Researcher: Which surface of the target does this binder cover? The target is a family 13 glycoside hydrolase from Verrucomicrobiota, possibly just one domain of it, and the binder is a minibinder of 68 residues.

Target sequence: MTIPTHNSLVAPGARLEAKTTIKPVNFLCVVSKATSVSLVGDFNGWDTQSHPMRRHHDGSWQLAVPLRPGAQLYQFHVDGEPVNDPRAQGLARNCFGDKVSLIFVG

Starting binder: RRRRERERERERLRRRYQARFEEYKRDRFRELLADGPLSEEEYRAELEMFDRQFENMFDVRMARMAAQ

Structure prediction before any mutation:
Amino acid sequence: MTIPTHNSLVAPGARLEAKTTIKPVNFLCVVSKATSVSLVGDFNGWDTQSHPMRRHHDGSWQLAVPLRPGAQLYQFHVDGEPVNDPRAQGLARNCFGDKVSLIFVG
Amino acid sequence: RRRRERERERERLRRRYQARFEEYKRDRFRELLADGPLSEEEYRAELEMFDRQFENMFDVRMARMAAQ
Repeated sequence: MTIPTHNSLVAPGARLEAKTTIKPVNFLCVVSKATSVSLVGDFNGWDTQSHPMRRHHDGSWQLAVPLRPGAQLYQFHVDGEPVNDPRAQGLARNCFGDKVSLIFVG
Repeated sequence: RRRRERERERERLRRRYQARFEEYKRDRFRELLADGPLSEEEYRAELEMFDRQFENMFDVRMARMAAQ
């Protein structure tokens, strides 16, 4: 068996189905006077454009995202500013040393 | 001249954050492999995601520093 040089633990496709248990996670962001809110995190490569949240008439911003189990780091981007979720289960530092929101997906 | 100094500082910061990001990638792959090996497709997808992740995070950090 030939293993690619950038990994020594990769095996052909045998375990794909076993690790794909995902759960929908609902994110809620309540901010005053925002014109746009997006969700960023490990699950989307911290891309500020791929997960726009939807504004509801009560002023909240919401989005459901299917996530893998385990620890997930995330933030909201409110009109271009990174903002932590005040309702997060915890905080952790990303590799740049910034404190970001933490959720454990069970 | 001053723009050149800012470009040099940006490149120095990029190298520093890149080194930290490589350690983060190692830790993330260790976590991903806890359930067993990845397929080649999964591995490539994770590498592409990490590359985008670094650029996204770095761009945000630099934009915030410039605004301050």

Modeller: It covers a patch made mostly of loops, with aromatic and acidic side chains, using two helices joined by a loop. All structures and binding effects here are computed predictions, not laboratory measurements. Each mutant is built on and compared with the incumbent, the best design so far.

Researcher: Binder Leu33, in the first helix, has no consistent contact with the target. What does Leu33Ile do?

Modeller: It is predicted to bind about as well, so leucine stays. Isoleucine reaches target Leu9, apparently to little effect.

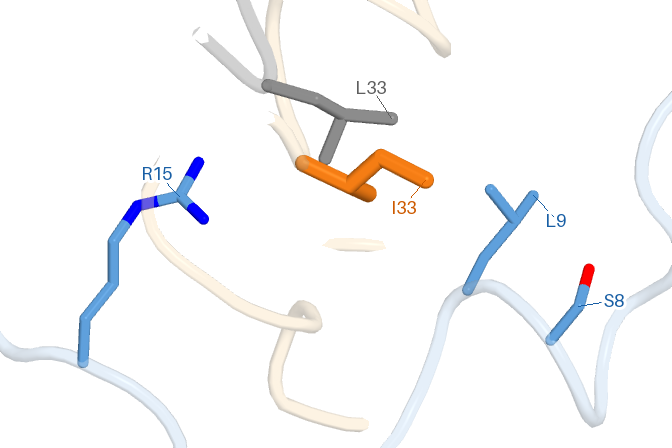
Leu33Ile near target Ser8, Leu9 and Arg15, with the old side chain gray, the new one orange and target residues blue. These views use one predicted model apiece and draw its polar contacts as dashes; the description keeps to bonds found in a majority of the models.

Researcher: Asn56, in the binder's second helix, hydrogen-bonds to the backbone of target Gly45 and rests against Trp46 and Asp47. How about Asn56Asp?

Modeller: Predicted binding is far worse, and the binder cannot be placed reliably. Aspartate lacks the amide's hydrogen-bond donor and brings negative charge beside target Asp47, either of which could explain this.

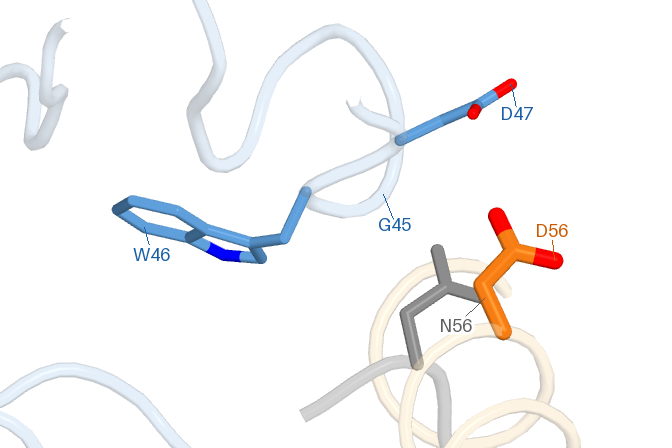
Asn56Asp beside target Gly45, Trp46 and Asp47.

Researcher: Leu38, in the binder's loop, grazes target Val10 and Lys19. And Leu38Gln?

Modeller: That mutant is predicted to bind worse, with an uncertain placement. Such faint contacts don't explain the loss.

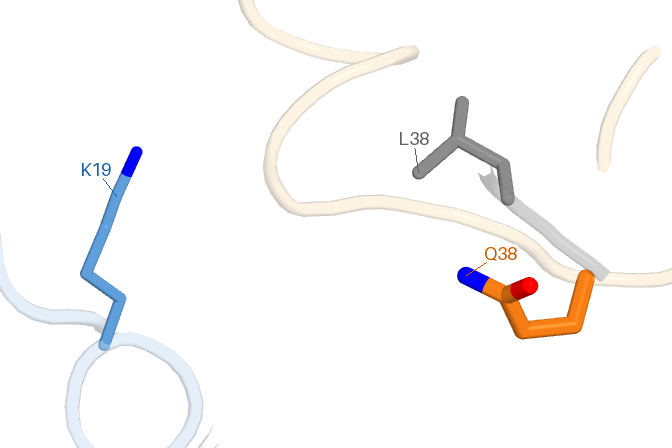
Leu38Gln near target Lys19.

Researcher: Arg61, in the second helix, lies against target Phe96, hydrogen-bonds to its backbone and forms a salt bridge with Asp98. What follows from Arg61Glu?

Modeller: It is predicted to bind worse. Glutamate still touches Phe96 but probably repels Asp98, and binder Arg64 taking over the salt bridge doesn't make up the difference.

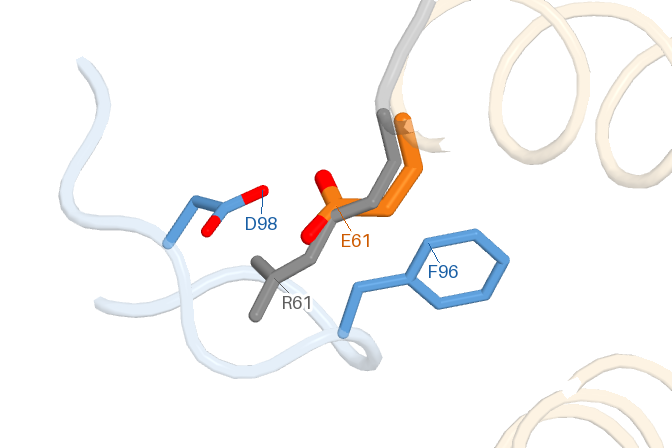
Arg61Glu beside target Phe96 and Asp98.

Researcher: Take Phe21Leu, Ser39Asp and Phe58Gln together. Phe21 in the first helix touches target Cys95, Ser39 in the loop brushes target Val10, and Phe58 in the second helix meets target Phe96.

Modeller: The trio is predicted to bind far worse, with no dependable arrangement. Losing aromatic packing is a plausible cause, but no single mutation can be blamed.

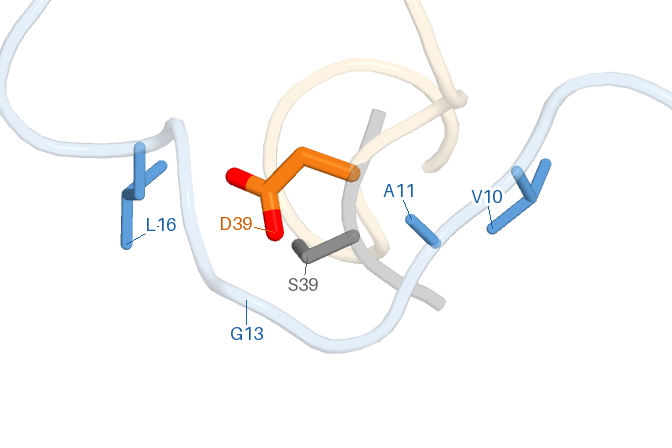
Ser39Asp, overlaid on the incumbent's pose, near target Val10, Ala11, Gly13 and Leu16.

Researcher: What about Leu32Ile, where the first helix skims target Lys19 and Arg68?

Modeller: Predicted binding is essentially unchanged, so the starting design remains the incumbent. Isoleucine only skims target Arg15 and Arg68, suggesting a peripheral position.

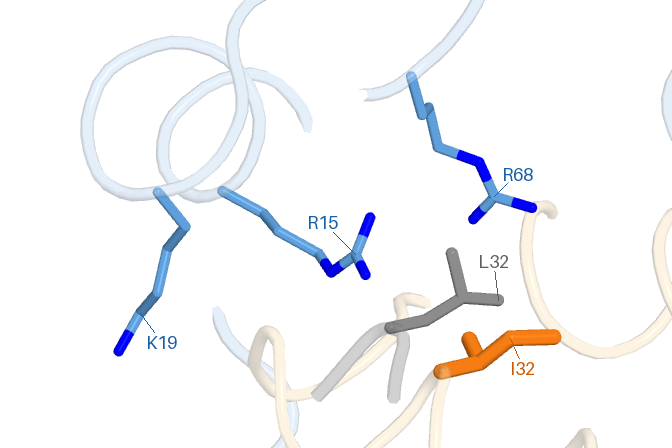
Leu32Ile near target Arg15, Lys19 and Arg68.

Researcher: Back at Arg61, the partner of target Phe96 and Asp98, how does Arg61Lys fare?

Modeller: It is predicted to bind better and becomes the incumbent. The binder shifts, and lysine lies against both residues, keeping the salt bridge without the backbone hydrogen bond. Given the glutamate result, positive charge seems to matter, and lysine may simply fit more comfortably.

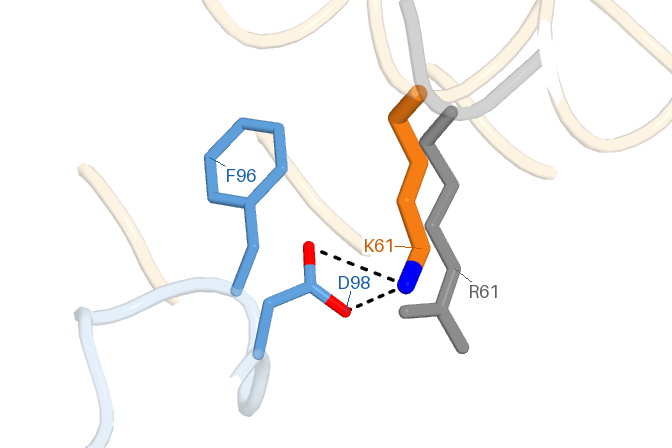
Arg61Lys beside target Phe96 and Asp98.

Researcher: Tyr17, in the first helix, leans on target Phe96. What happens with Tyr17Ala?

Modeller: This mutant is predicted to bind better and is carried forward. Alanine touches target Cys95 and Phe96 as the binder moves. Binder Leu13 reaches Phe96, and Arg20 and Phe54 reach Cys95, while Tyr24 leaves Cys95 and Phe54 and Met57 leave Phe96. Removing the ring probably lets the helices settle differently around this target loop.

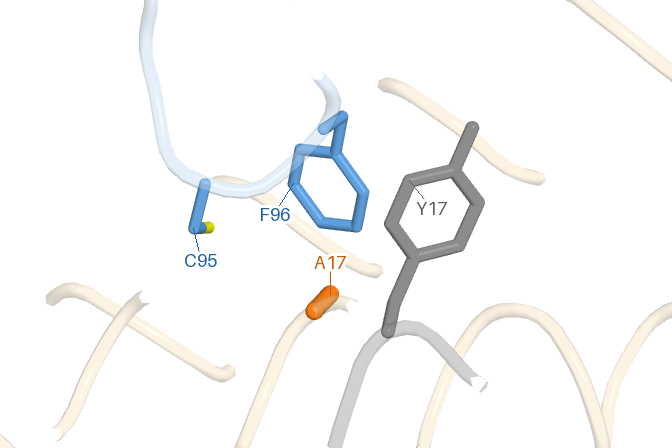
Tyr17Ala beside target Cys95 and Phe96.

Researcher: Along that helix, Arg20 and Phe21 touch target Cys95, while Glu22 has no regular partner. What of Arg20Thr, Phe21Trp and Glu22Gln combined?

Modeller: They are predicted to bind far worse, leaving the binder's position unresolved. Threonine may fall short of Cys95 or tryptophan may crowd it, but the effects can't be separated.

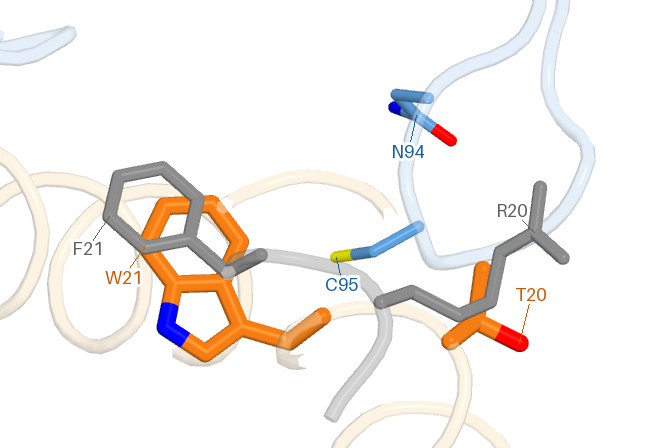
Arg20Thr and Phe21Trp near target Asn94 and Cys95.

Researcher: And Phe21Tyr with Tyr24Lys? Phe21 meets target Cys95, and Tyr24, a turn along, hydrogen-bonds to target Asp42.

Modeller: The pair is predicted to bind far worse, with no trustworthy placement. The added hydroxyl at binder position 21 or the lost ring at 24 could be responsible.

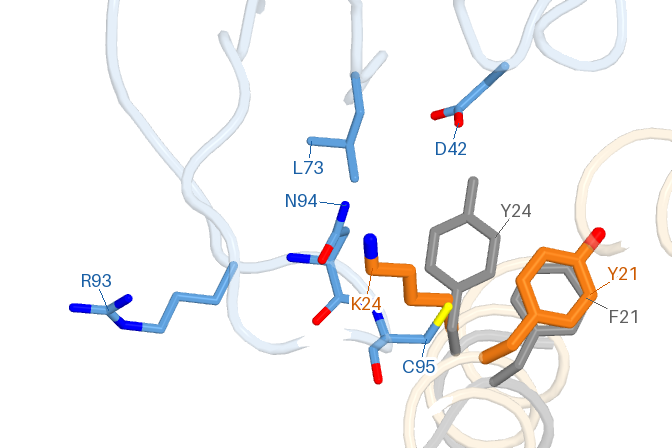
Phe21Tyr and Tyr24Lys, overlaid on the incumbent's pose, near target Asp42, Leu73, Arg93, Asn94 and Cys95.

Researcher: Gln53, in the second helix, sits against target Gly45 and Trp46. What does Gln53Met change?

Modeller: Predicted binding stays level, so it isn't adopted. Methionine keeps those contacts and adds target Asp42, apparently filling the space about as usefully as glutamine.

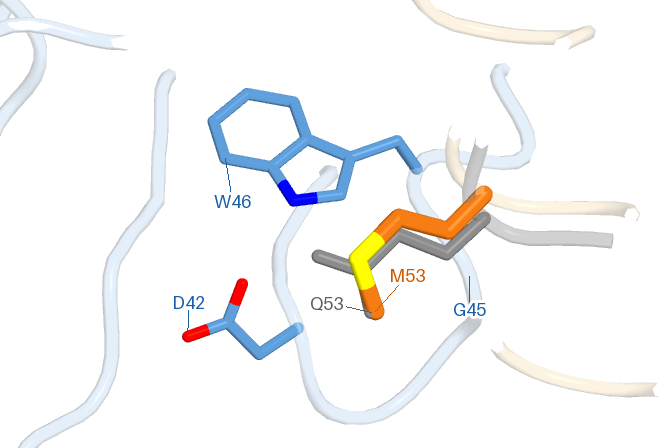
Gln53Met beside target Asp42, Gly45 and Trp46.

Researcher: Suppose Phe21His comes with Met49Phe. Phe21 touches target Cys95, and Met49, in the second helix, covers target Asn44 and Gly45.

Modeller: That combination is predicted to bind better and takes over as incumbent. His21 only grazes Cys95, while Phe49 keeps methionine's contacts and adds target His6. Binder Gln53 gains a hydrogen bond to the backbone of target Asp42, and binder Met57 trades target Asn94 for Cys95. The ring at 49 may cover the loop more fully, though neither mutation appears alone.

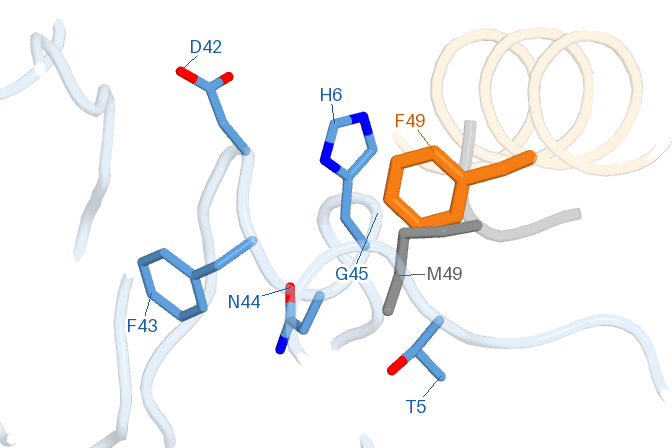
Met49Phe among target Thr5, His6, Asp42, Phe43, Asn44 and Gly45.

Researcher: With Phe49 against target His6, Asn44 and Gly45, what does Phe49Tyr do?

Modeller: It is predicted to bind far worse. Tyrosine hydrogen-bonds to the backbone of target Asp42 and keeps Gly45, but loses His6 and Asn44. The binder shifts, making new contacts through its Glu42 and Gln53 while its Met57 leaves target Cys95. Accommodating the hydroxyl probably costs more in packing than the bond returns.

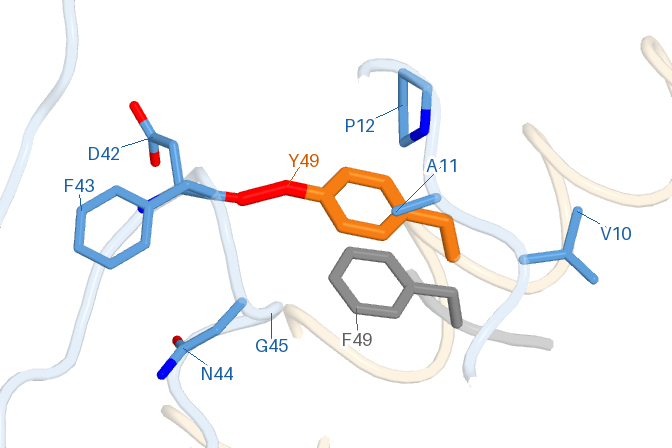
Phe49Tyr near target Val10, Ala11, Pro12, Asp42, Phe43, Asn44 and Gly45.

Researcher: Binder Ala17 touches target Cys95 and Phe96. How about Ala17Leu?

Modeller: It is predicted to bind much the same, so alanine stays. Leucine touches only Phe96, and the binder moves, with gains and losses elsewhere that seem to cancel. The position apparently tolerates more than a methyl group.

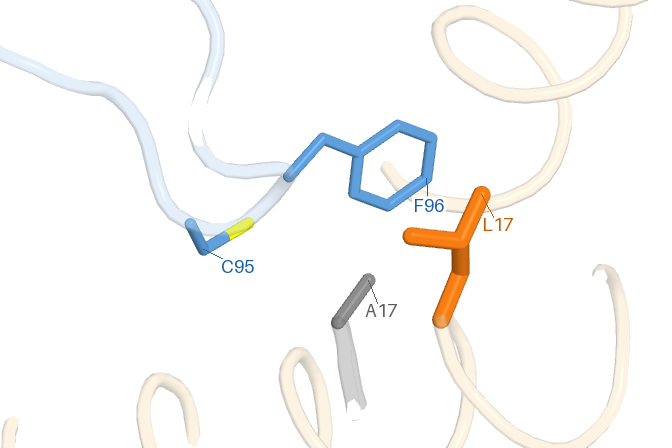
Ala17Leu beside target Cys95 and Phe96.

Researcher: Consider Phe50Arg with Lys61Glu, both in the second helix. Phe50 has no lasting target contact, while Lys61 meets target Phe96 and pairs with Asp98.

Modeller: Predicted binding is far worse, and no clear pose emerges. Repulsion from Asp98 fits the earlier glutamate result, though arginine at binder position 50 may add its own damage.

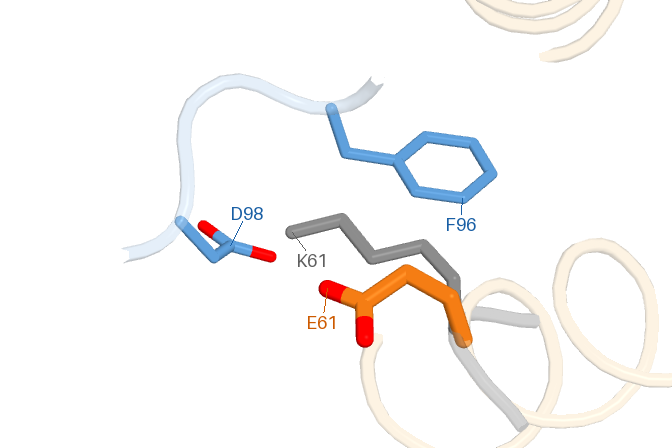
Lys61Glu, overlaid on the incumbent's pose, beside target Phe96 and Asp98.

Researcher: What about Glu46Tyr, Gln53Met and Phe58Leu along that helix? Glu46 hydrogen-bonds to target His6 and touches Leu9. Gln53 bonds to the backbone of target Asp42 and touches Gly45 and Trp46. Phe58 rests on target Phe96.

Modeller: This mutant is predicted to bind better, and all three mutations are kept. In a shifted pose, Tyr46 lies against target Pro12 and hydrogen-bonds to its backbone, Met53 covers target Asp42, Gly45 and Trp46, and Leu58 retains target Phe96. Binder Phe49 also reaches Pro12, and binder Glu42 forms a salt bridge with target Arg15, although binder Tyr24 loses its hydrogen bond.

Aromatic rings often stack well on proline, which may help here. Gln53Met alone is neutral in an earlier incumbent, hinting at the other mutations or a joint effect.

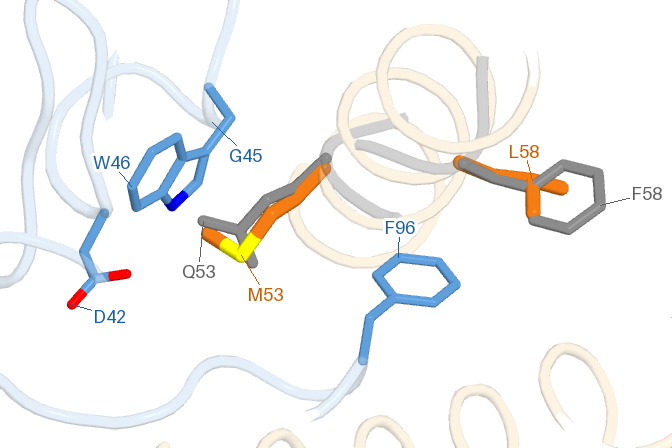
Gln53Met and Phe58Leu with target Asp42, Gly45, Trp46 and Phe96.

Researcher: Gly36, in the binder's loop, makes no stable contact. And Gly36Gln?

Modeller: It is predicted to bind worse. Glutamine and the backbone of binder Pro37 engage target Arg15, but the binder shifts. Despite other new contacts, its Leu13 leaves target Phe96, while its Arg20 loses a hydrogen bond to target Cys95 and its Met57 loses packing there. Glycine's flexibility may help the helices sit properly.

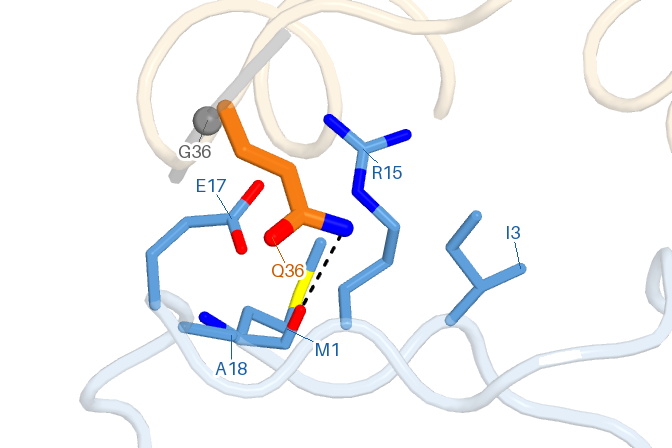
Gly36Gln near target Met1, Ile3, Arg15, Glu17 and Ala18.

Researcher: Which design comes out best overall?

Modeller: The one carrying Tyr17Ala, Phe21His, Glu46Tyr, Met49Phe, Gln53Met, Phe58Leu and Arg61Lys. It is predicted to bind far better than the start, with a confidently modelled interface.

Its sequence: RRRRERERERERLRRRAQARHEEYKRDRFRELLADGPLSEEEYRAYLEFFDRMFENMLDVKMARMAAQ

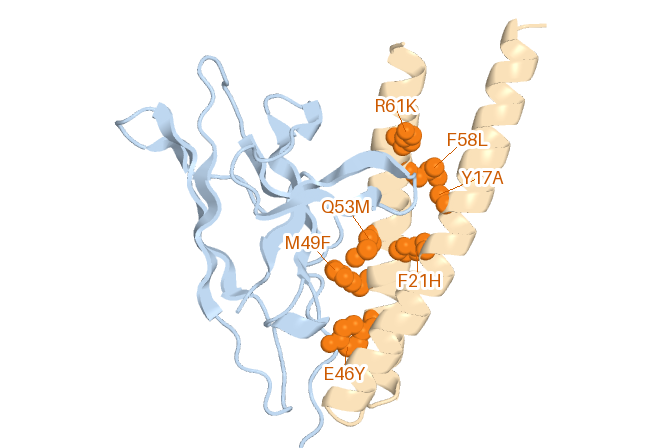
The whole final complex, with the target pale blue, the binder pale orange and side chains that differ from the start as orange spheres.

Researcher: So what does this target want from a binder?

Modeller: The predictions favor mostly nonpolar packing around target Cys95 and Phe96, supplied by binder Leu13, Ala17, Phe54, Met57 and Leu58, with Arg20 bonding to the target backbone. Alanine or leucine appears to suit position 17 better than tyrosine.

Over the target loop from Asp42 to Trp46, they favor phenylalanine at binder position 49, methionine or glutamine at 53, and asparagine's hydrogen-bond donor at 56. Binder Tyr46 and Phe49 cover target Pro12, and binder Val60 covers target His77 and Pro82. Position 61 does best with lysine facing target Asp98, while binder Arg64 and Glu42 pair with target Glu81 and Arg15, respectively.

The predictions argue against acidic residues at binder positions 56 and 61, tyrosine at 49, and glutamine at loop positions 36 and 38. Position 21 changes only alongside others, so its preference remains unclear. A new hydrogen bond seems a poor trade when it disturbs the packing on the target's loops.